# Designing an antibody against thiamine biosynthesis protein S

Target, thiamine biosynthesis protein S from Rhodymeniophycidae: MKYNIVFVNGQAFNCYQSMCLKDLLIYLNFDTNLVAVEYNKEIINSSFFDAVILKSQDCIEVITIAGGG

Starting antibody Fv: VH: QVQLQESGPGLVAPSQSLSITCTVSGFSPTFYLDNWVRQPPGKGLEWLGMISNGDRLFYNSALKSRLSISKDNSKSQVFLKMNSLHTDDTARYYCARMTGDGRAYWGQGTTLTVSS VL: DIVLTQSPASLSASVGETVTITCRASGNLKNELAWYQQKQGKSPQLLVYSASNLADGVPSRFSGSGSGTQYSLKINSLQPEDFGSYYCQHYKNSRLTFGGGTKLEIK

The two are predicted to dock like this:
Amino acid sequence: MKYNIVFVNGQAFNCYQSMCLKDLLIYLNFDTNLVAVEYNKEIINSSFFDAVILKSQDCIEVITIAGGG
Amino acid sequence: QVQLQESGPGLVAPSQSLSITCTVSGFSPTFYLDNWVRQPPGKGLEWLGMISNGDRLFYNSALKSRLSISKDNSKSQVFLKMNSLHTDDTARYYCARMTGDGRAYWGQGTTLTVSS
Amino acid sequence: DIVLTQSPASLSASVGETVTITCRASGNLKNELAWYQQKQGKSPQLLVYSASNLADGVPSRFSGSGSGTQYSLKINSLQPEDFGSYYCQHYKNSRLTFGGGTKLEIK
């Protein structure tokens, strides 16, 4: 079975093909309502997490949002 | 700079189908959503649907049964198809590319008139 | 689907006045809301994204604010070129909905 390898906060993870960003964040136990995400150095609003299809070598930075509360 | 240009038939008879092409040029981000929006004369903006660079599709639920959005990456083109046209489908049709942070770039739009 | 209710539907104001247009959502947008200006016969032009971020080239007299279900566009010191239609738009849940628009007429 072939997997894509993506990086989340510098750590490598195997993802099934056509996995969306939202499913990866949930798998890693992030609350998708409480995070800010940079996808390959570009900000992705949480509304679009299910529209981002992961590819091998994607770099994802996830930061928990404290502001606004 | 992202630039978008719509191209369509201009005039179509009722009950026929519409095909509009959006040609996109310039630098593109690694994630984007290409949107179709229309505006009937004198009226507001109505979103029709969008396709992501990863081929995820989202449609206006009220129009979904008549809409098809597709793309050809080799030609940098996005397509809107709409079946069973009514005179109420007369509008200016826009394509727009949205970035992941919510910025958007719009074409000039193309007018479709549905009339016998 | 989240519904946007935009008010007022039309507004007349003089050059130099400050105006505020509001957009109320039927559900929490988490600041995923944009404001557009559309002059007659032209494409919509982005003014504000993410509720409060000015788009490139937009004059600082425009500002967006709000959170949750209530959002506003404020235009300080109106100029003659500010007349036209204004739309709020959300992109929550990979859906886009536009408000009904506000027509701003300058006296």

All structures and binding effects here are computed, not measured. Numbering is sequential along each chain; H: and L: mark the antibody's heavy and light chains, and target residues have no prefix.

## H:T99R + H:G100D + L:S50A

If these mutations were made, would binding suffer? Yes, predicted binding falls sharply. In CDR-H3, H:D100 presses against I44, N45 and F48, while neighboring H:D101 loses its backbone hydrogen bond to I43. A side chain in place of glycine may displace the loop. H:R99 and L:A50 find no lasting contact.

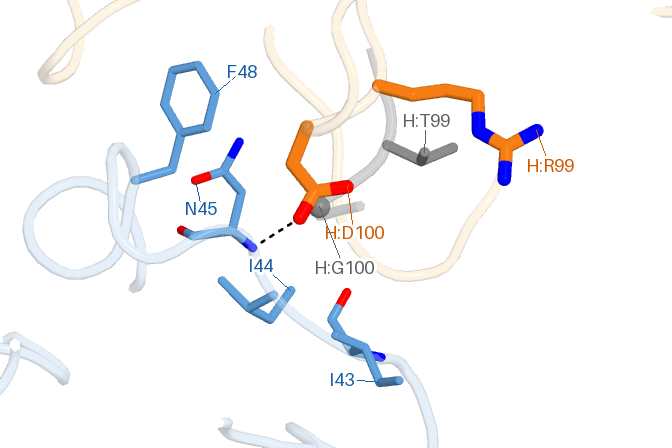
H:G100D and H:T99R near I43, I44, N45 and F48, with old side chains gray, new ones orange and target residues blue. These views use one predicted model apiece and draw its polar contacts as dashes; a bond that most other predictions lack is treated as absent in the text.

## L:K30N + L:E32K + L:K92L

Could these mutations cost the binder some grip? Yes, the modelled grip loosens. In CDR-L1, L:E32 hydrogen-bonds to the side chains and backbones of S46 and S47, whereas lysine keeps only a bond to S46. A carboxylate probably suits these hydrogen-bond donors better. The other two positions only graze the target to begin with.

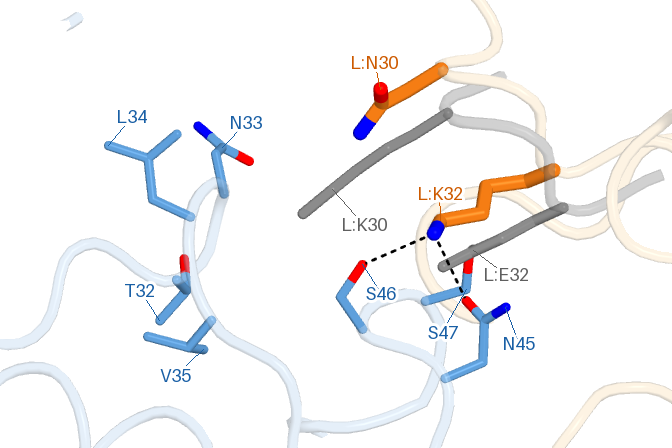
L:E32K and L:K30N near N33, N45, S46 and S47.

## L:N31G + L:E32D + L:N93D

Would this variant be preferred over the starting design? Yes, it is predicted to bind better and becomes the current lead. The shorter L:D32 keeps the carboxylate and hydrogen-bonds to N45 and S47. L:D93 retains its backbone bond to S47, and position L:31 stays clear of the target. These contacts do not clearly explain the gain.

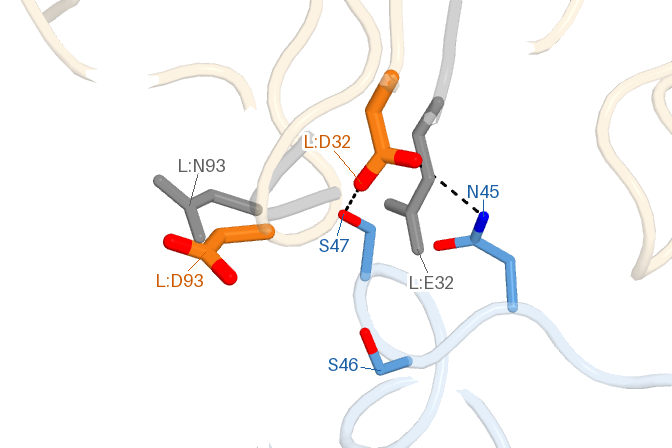
L:E32D and L:N93D near N45, S46 and S47.

## H:P29Y + H:L33F + L:Y91S

Would binding suffer with these three? No, it is predicted to hold about steady, so the current lead stays. H:Y29 rests against E42, which proline hardly reached. H:F33 and L:S91 both maintain contact with F48, and the serine adds a backbone bond to S47. However, H:F31 loses F48 and L:D93 loses its bond to S47, so gains and losses may cancel.

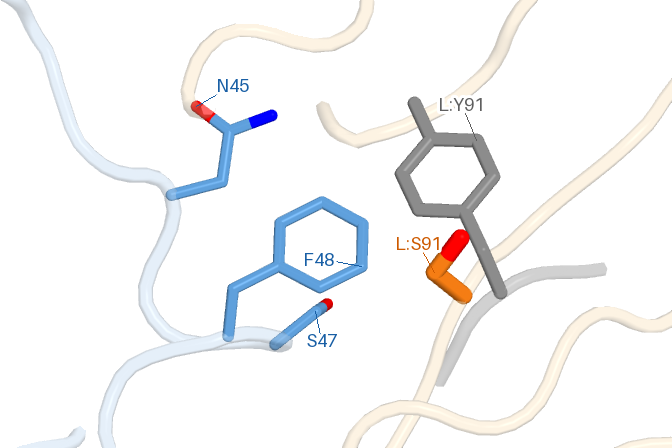
L:Y91S near N45, S47 and F48.

## H:P29Y + H:L33F

Could this pair alone weaken the grip? Yes, the computed grip is weaker than the current lead's. H:F31 again loses F48, perhaps crowded out by the larger ring at H:33. Only L:Y91S separates this variant from the previous one, so the serine appears helpful in this setting.

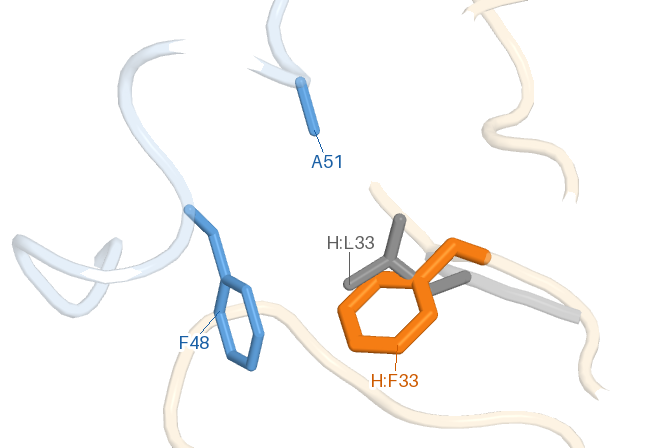
H:L33F near F48 and A51.

## H:F31Y + H:S52A

Would this variant engage the target better than the current lead? No, the prediction favors the lead. In CDR-H1, H:F31 nestles among I44, F48, A51 and V52. Tyrosine gains Y39 and a hydrogen bond to the A51 backbone, but gives up packing against F48 and A51. In CDR-H2, alanine removes the hydroxyl that H:S52 offers to that same backbone. Either loss could matter.

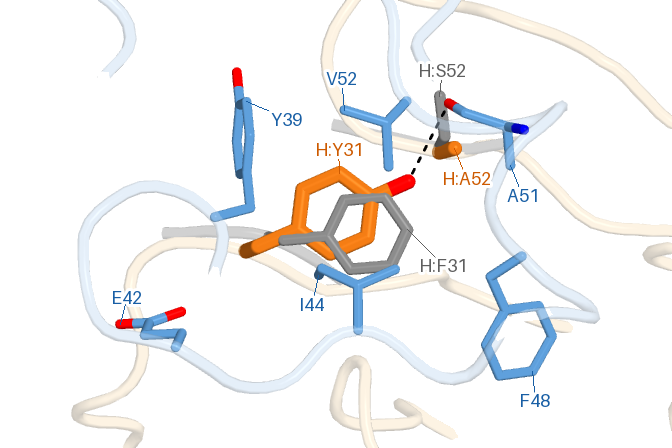
H:F31Y and H:S52A near Y39, I44, F48, A51 and V52.

## H:P29Y + H:T30E + L:Y91S

If these were introduced, would binding suffer? No, predicted binding improves, and all three are carried forward. H:T30 hydrogen-bonds only to E42. Glutamate keeps the backbone bond there and reaches further, to a hydrogen bond with N40 and a salt bridge with K55, despite nearby D58. H:Y29 lies against E42 and L:S91 against F48. The charge pairing is a plausible contributor, though it is not tested alone.

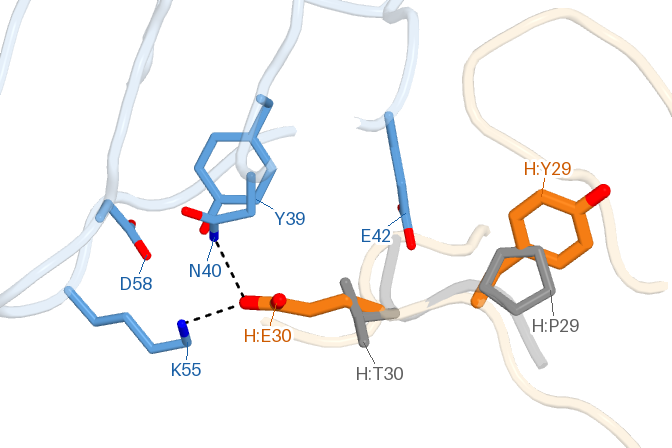
H:T30E and H:P29Y near N40, E42, K55 and D58.

## H:F31R + H:S52K + H:T99M

Could these mutations loosen the binder's hold? Yes, it fares far worse in the prediction, with no reliable bound arrangement. Arginine would bring charge into the hydrophobic patch occupied by H:F31, and lysine is much longer than the serine bonded to A51. Position H:99 only brushes F48 in the lead. Without a trustworthy structure, the cause remains conjecture.

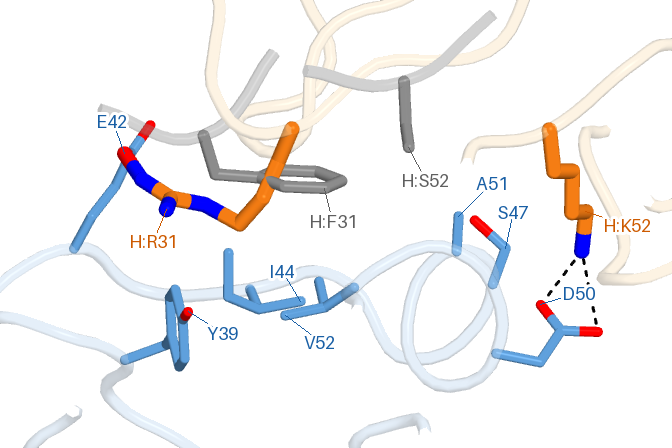
H:F31R and H:S52K with Y39, I44, A51 and V52.

## H:L33F + H:S52N + H:G54K

Would this variant be preferred to the current lead? No, it is expected to bind far worse. H:N52 preserves the bond to A51, and H:K54 gains Y39 and I53, but brings its positive charge close to K55. With H:F33 present, H:F31 once more loses F48, as does H:M98. Repulsion and crowding may outweigh the new contacts.

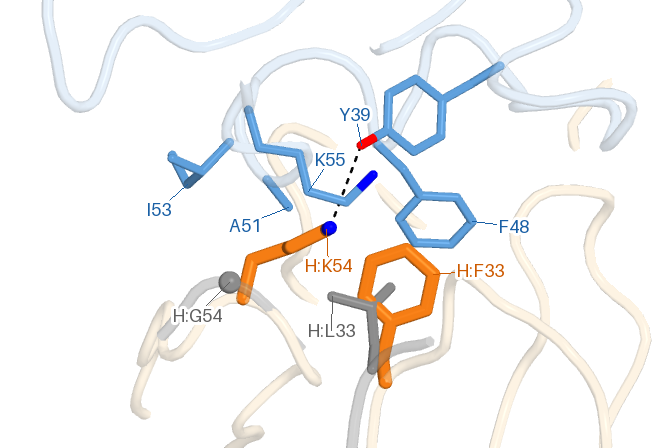
H:G54K and H:L33F near Y39, F48, I53 and K55.

## H:E30T + H:F31K + L:K92E

Would binding suffer here? Yes, severely in the model, which cannot place the antibody with confidence. Threonine cannot form the K55 salt bridge, and lysine replaces the ring in the hydrophobic patch; L:92 has little contact to lose. Earlier leads dock with H:T30, so the charge at H:31 is the likelier suspect.

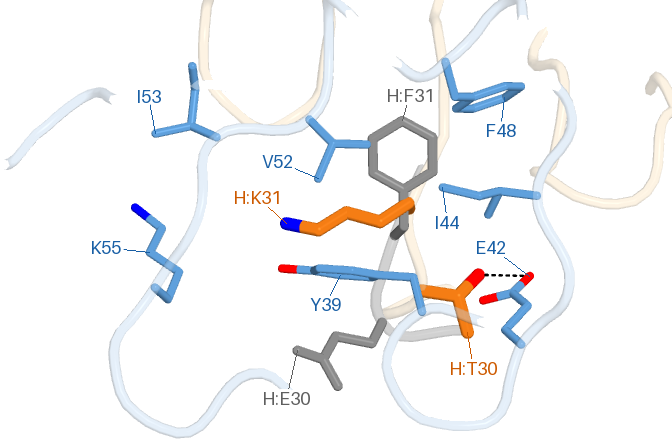
H:F31K and H:E30T with Y39, I44, F48, V52 and K55.

## H:E30R + H:L33R + L:S91R

Could three arginines cost the binder its grip? Yes, the predicted loss is large, and no dependable complex emerges. H:R30 would face the like charge of K55, while the other two would put bulky, charged groups against the ring of F48. Any of these could be disruptive.

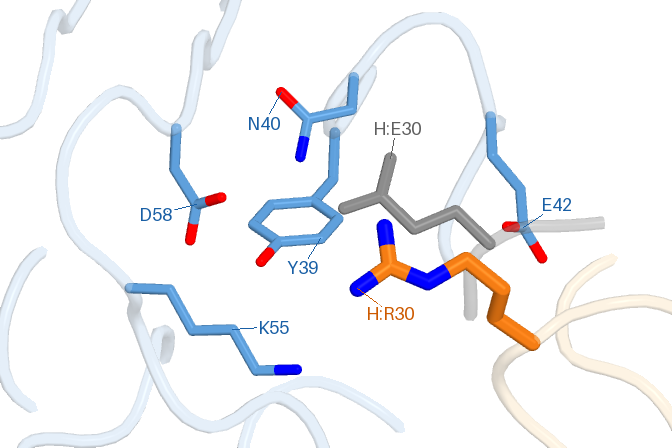
H:E30R with N40, E42, K55 and D58.

## H:L33I + H:G54A + H:D101P

Would this variant outdo the current lead? No, its computed binding is far poorer. H:I33 still touches F48, and H:A54 gains I53. Proline, however, has no backbone NH to donate: the bonds from H:101 to I43 and N45 disappear, along with that from H:G100 to N45. Losing this backbone pairing probably matters most.

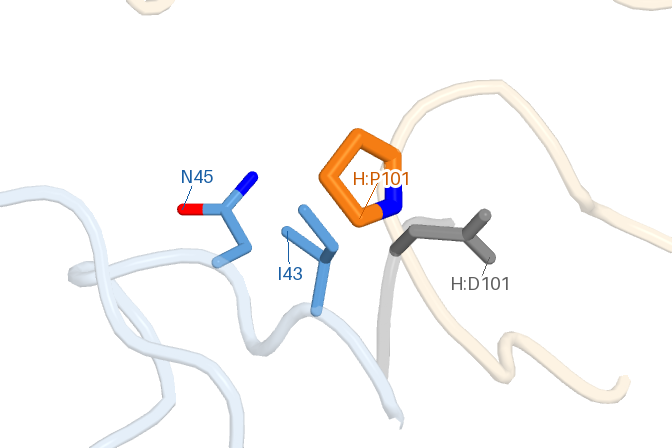
H:D101P near I43 and N45.

## H:G54I + H:R56K + H:G100L

If these were made, would binding decline? Yes, the predicted decline is steep. H:I54 gains I53, and H:L100 gains I44 and V52 while staying bonded to N45. H:K56 keeps the bond to the D50 backbone but loses A51. Meanwhile, H:Y29 lets go of E42 and H:E30 of N40, suggesting that the added bulk shifts the fit.

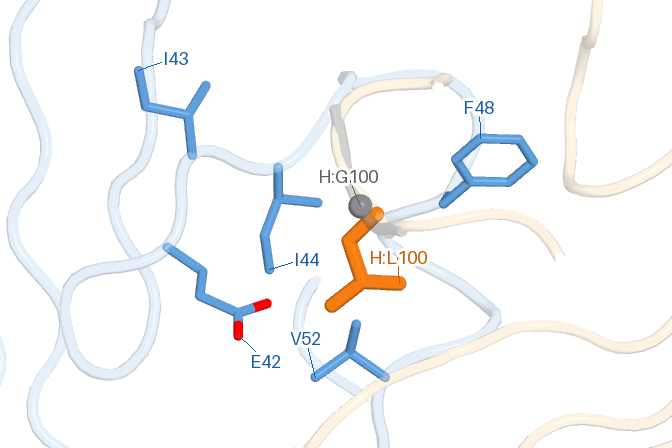
H:G100L near I43, I44, F48 and V52.

## H:D55G + H:F58H

Could this pair cost some grip? No, the modelled grip tightens, making this the current lead. In CDR-H2, H:F58 merely rests against D50 and A51, whereas histidine hydrogen-bonds to D50. L:S94 also gains a backbone bond to D50. A polar ring plausibly suits that carboxylate better, although H:G55, which makes no stable contact, could help indirectly.

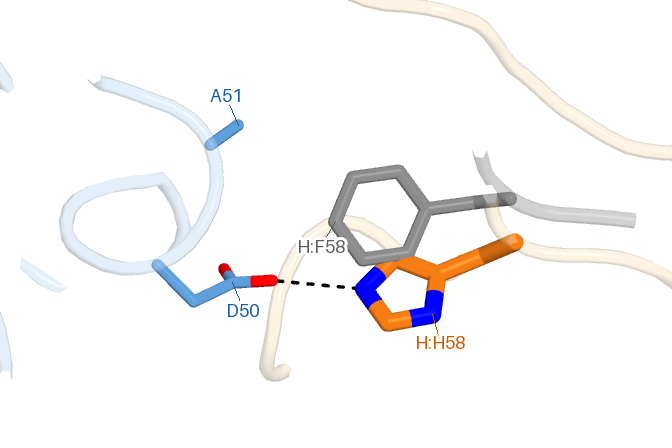
H:F58H near D50 and A51.

## H:Y29K + L:D93R

Would this variant be favored over the current lead? No, it is predicted to bind much more weakly. In the lead, L:D93 of CDR-L3 forms a salt bridge with K22 and a backbone bond with S47, despite nearby D50. Arginine keeps neither, and L:S94 loses its backbone bonds to S47 and D50. H:K29 still touches E42, so the charge reversal near K22 is the likelier cause.

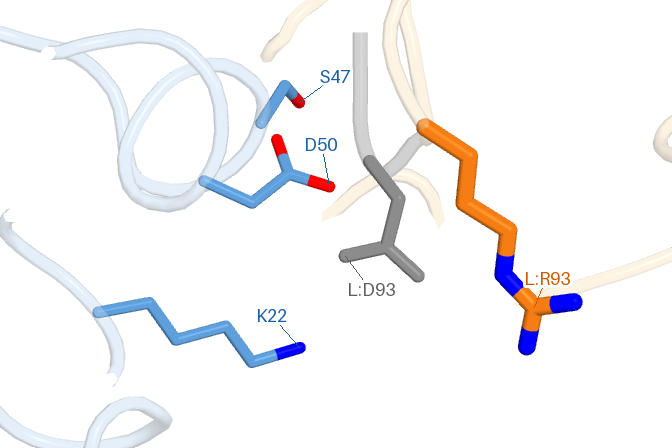
L:D93R near K22, S47 and D50.

## H:F31L + L:S50R + L:S94G

Would binding suffer with this combination? Yes, predicted binding drops greatly. Leucine reaches Y39, I44 and V52 but misses F48 and A51, and both H:30 and H:31 lose their backbone bonds to E42. L:G94 forfeits the bonds to D50, while L:R50 remains marginal. Hydrophobicity alone may not be enough at H:31.

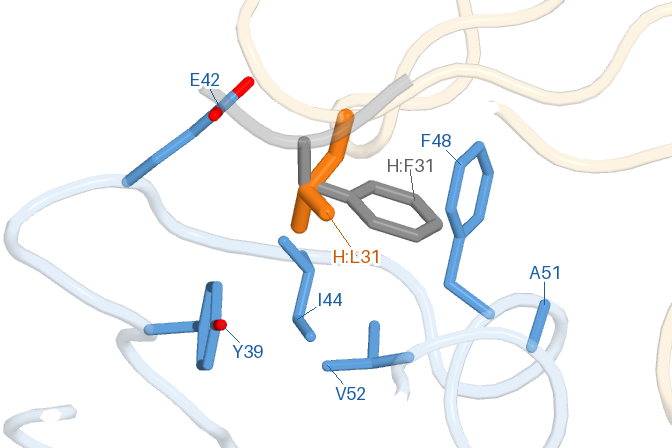
H:F31L near Y39, E42, I44, F48, A51 and V52.

## What this target wants from a binder

The best design carries H:P29Y + H:T30E + H:D55G + H:F58H + L:N31G + L:E32D + L:Y91S + L:N93D. It is predicted to bind far better than the starting design, with a confidently modelled interface.

Its sequence: VH: QVQLQESGPGLVAPSQSLSITCTVSGFSYEFYLDNWVRQPPGKGLEWLGMISNGGRLHYNSALKSRLSISKDNSKSQVFLKMNSLHTDDTARYYCARMTGDGRAYWGQGTTLTVSS VL: DIVLTQSPASLSASVGETVTITCRASGNLKGDLAWYQQKQGKSPQLLVYSASNLADGVPSRFSGSGSGTQYSLKINSLQPEDFGSYYCQHSKDSRLTFGGGTKLEIK

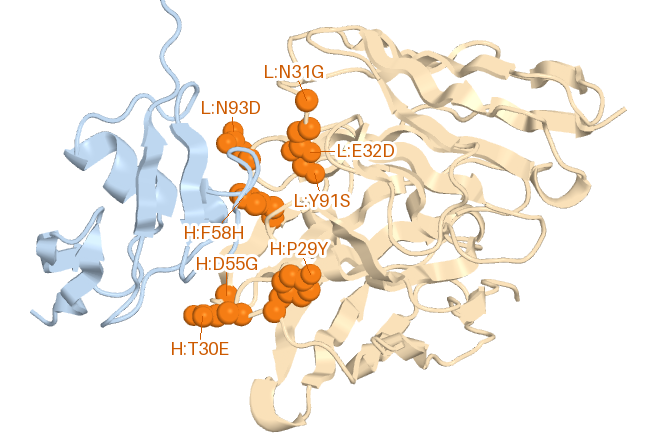
The final complex, with the target pale blue, the binder pale orange and mutated side chains as orange spheres.

The predictions favor a hydrophobic center: phenylalanine at H:31 against Y39, I44, F48, A51 and V52, with H:L33, H:M98 and a small L:S91 around F48. They also favor keeping the backbone bonds of H:G100 and H:D101 to N45 and I43.

Around this center, they favor matched polar groups: acids at H:30 and L:93 for K55 and K22, an acid at L:32 for S47, serine at H:52 for the A51 backbone, and H:R56, H:H58 and L:S94 for D50.

They disfavor charge in the hydrophobic center, positive residues facing K22 or K55, extra bulk at H:33, replacing the glycines at H:54 and H:100, and proline at H:101. Because the mutations come in groups, these single-position preferences remain inferences.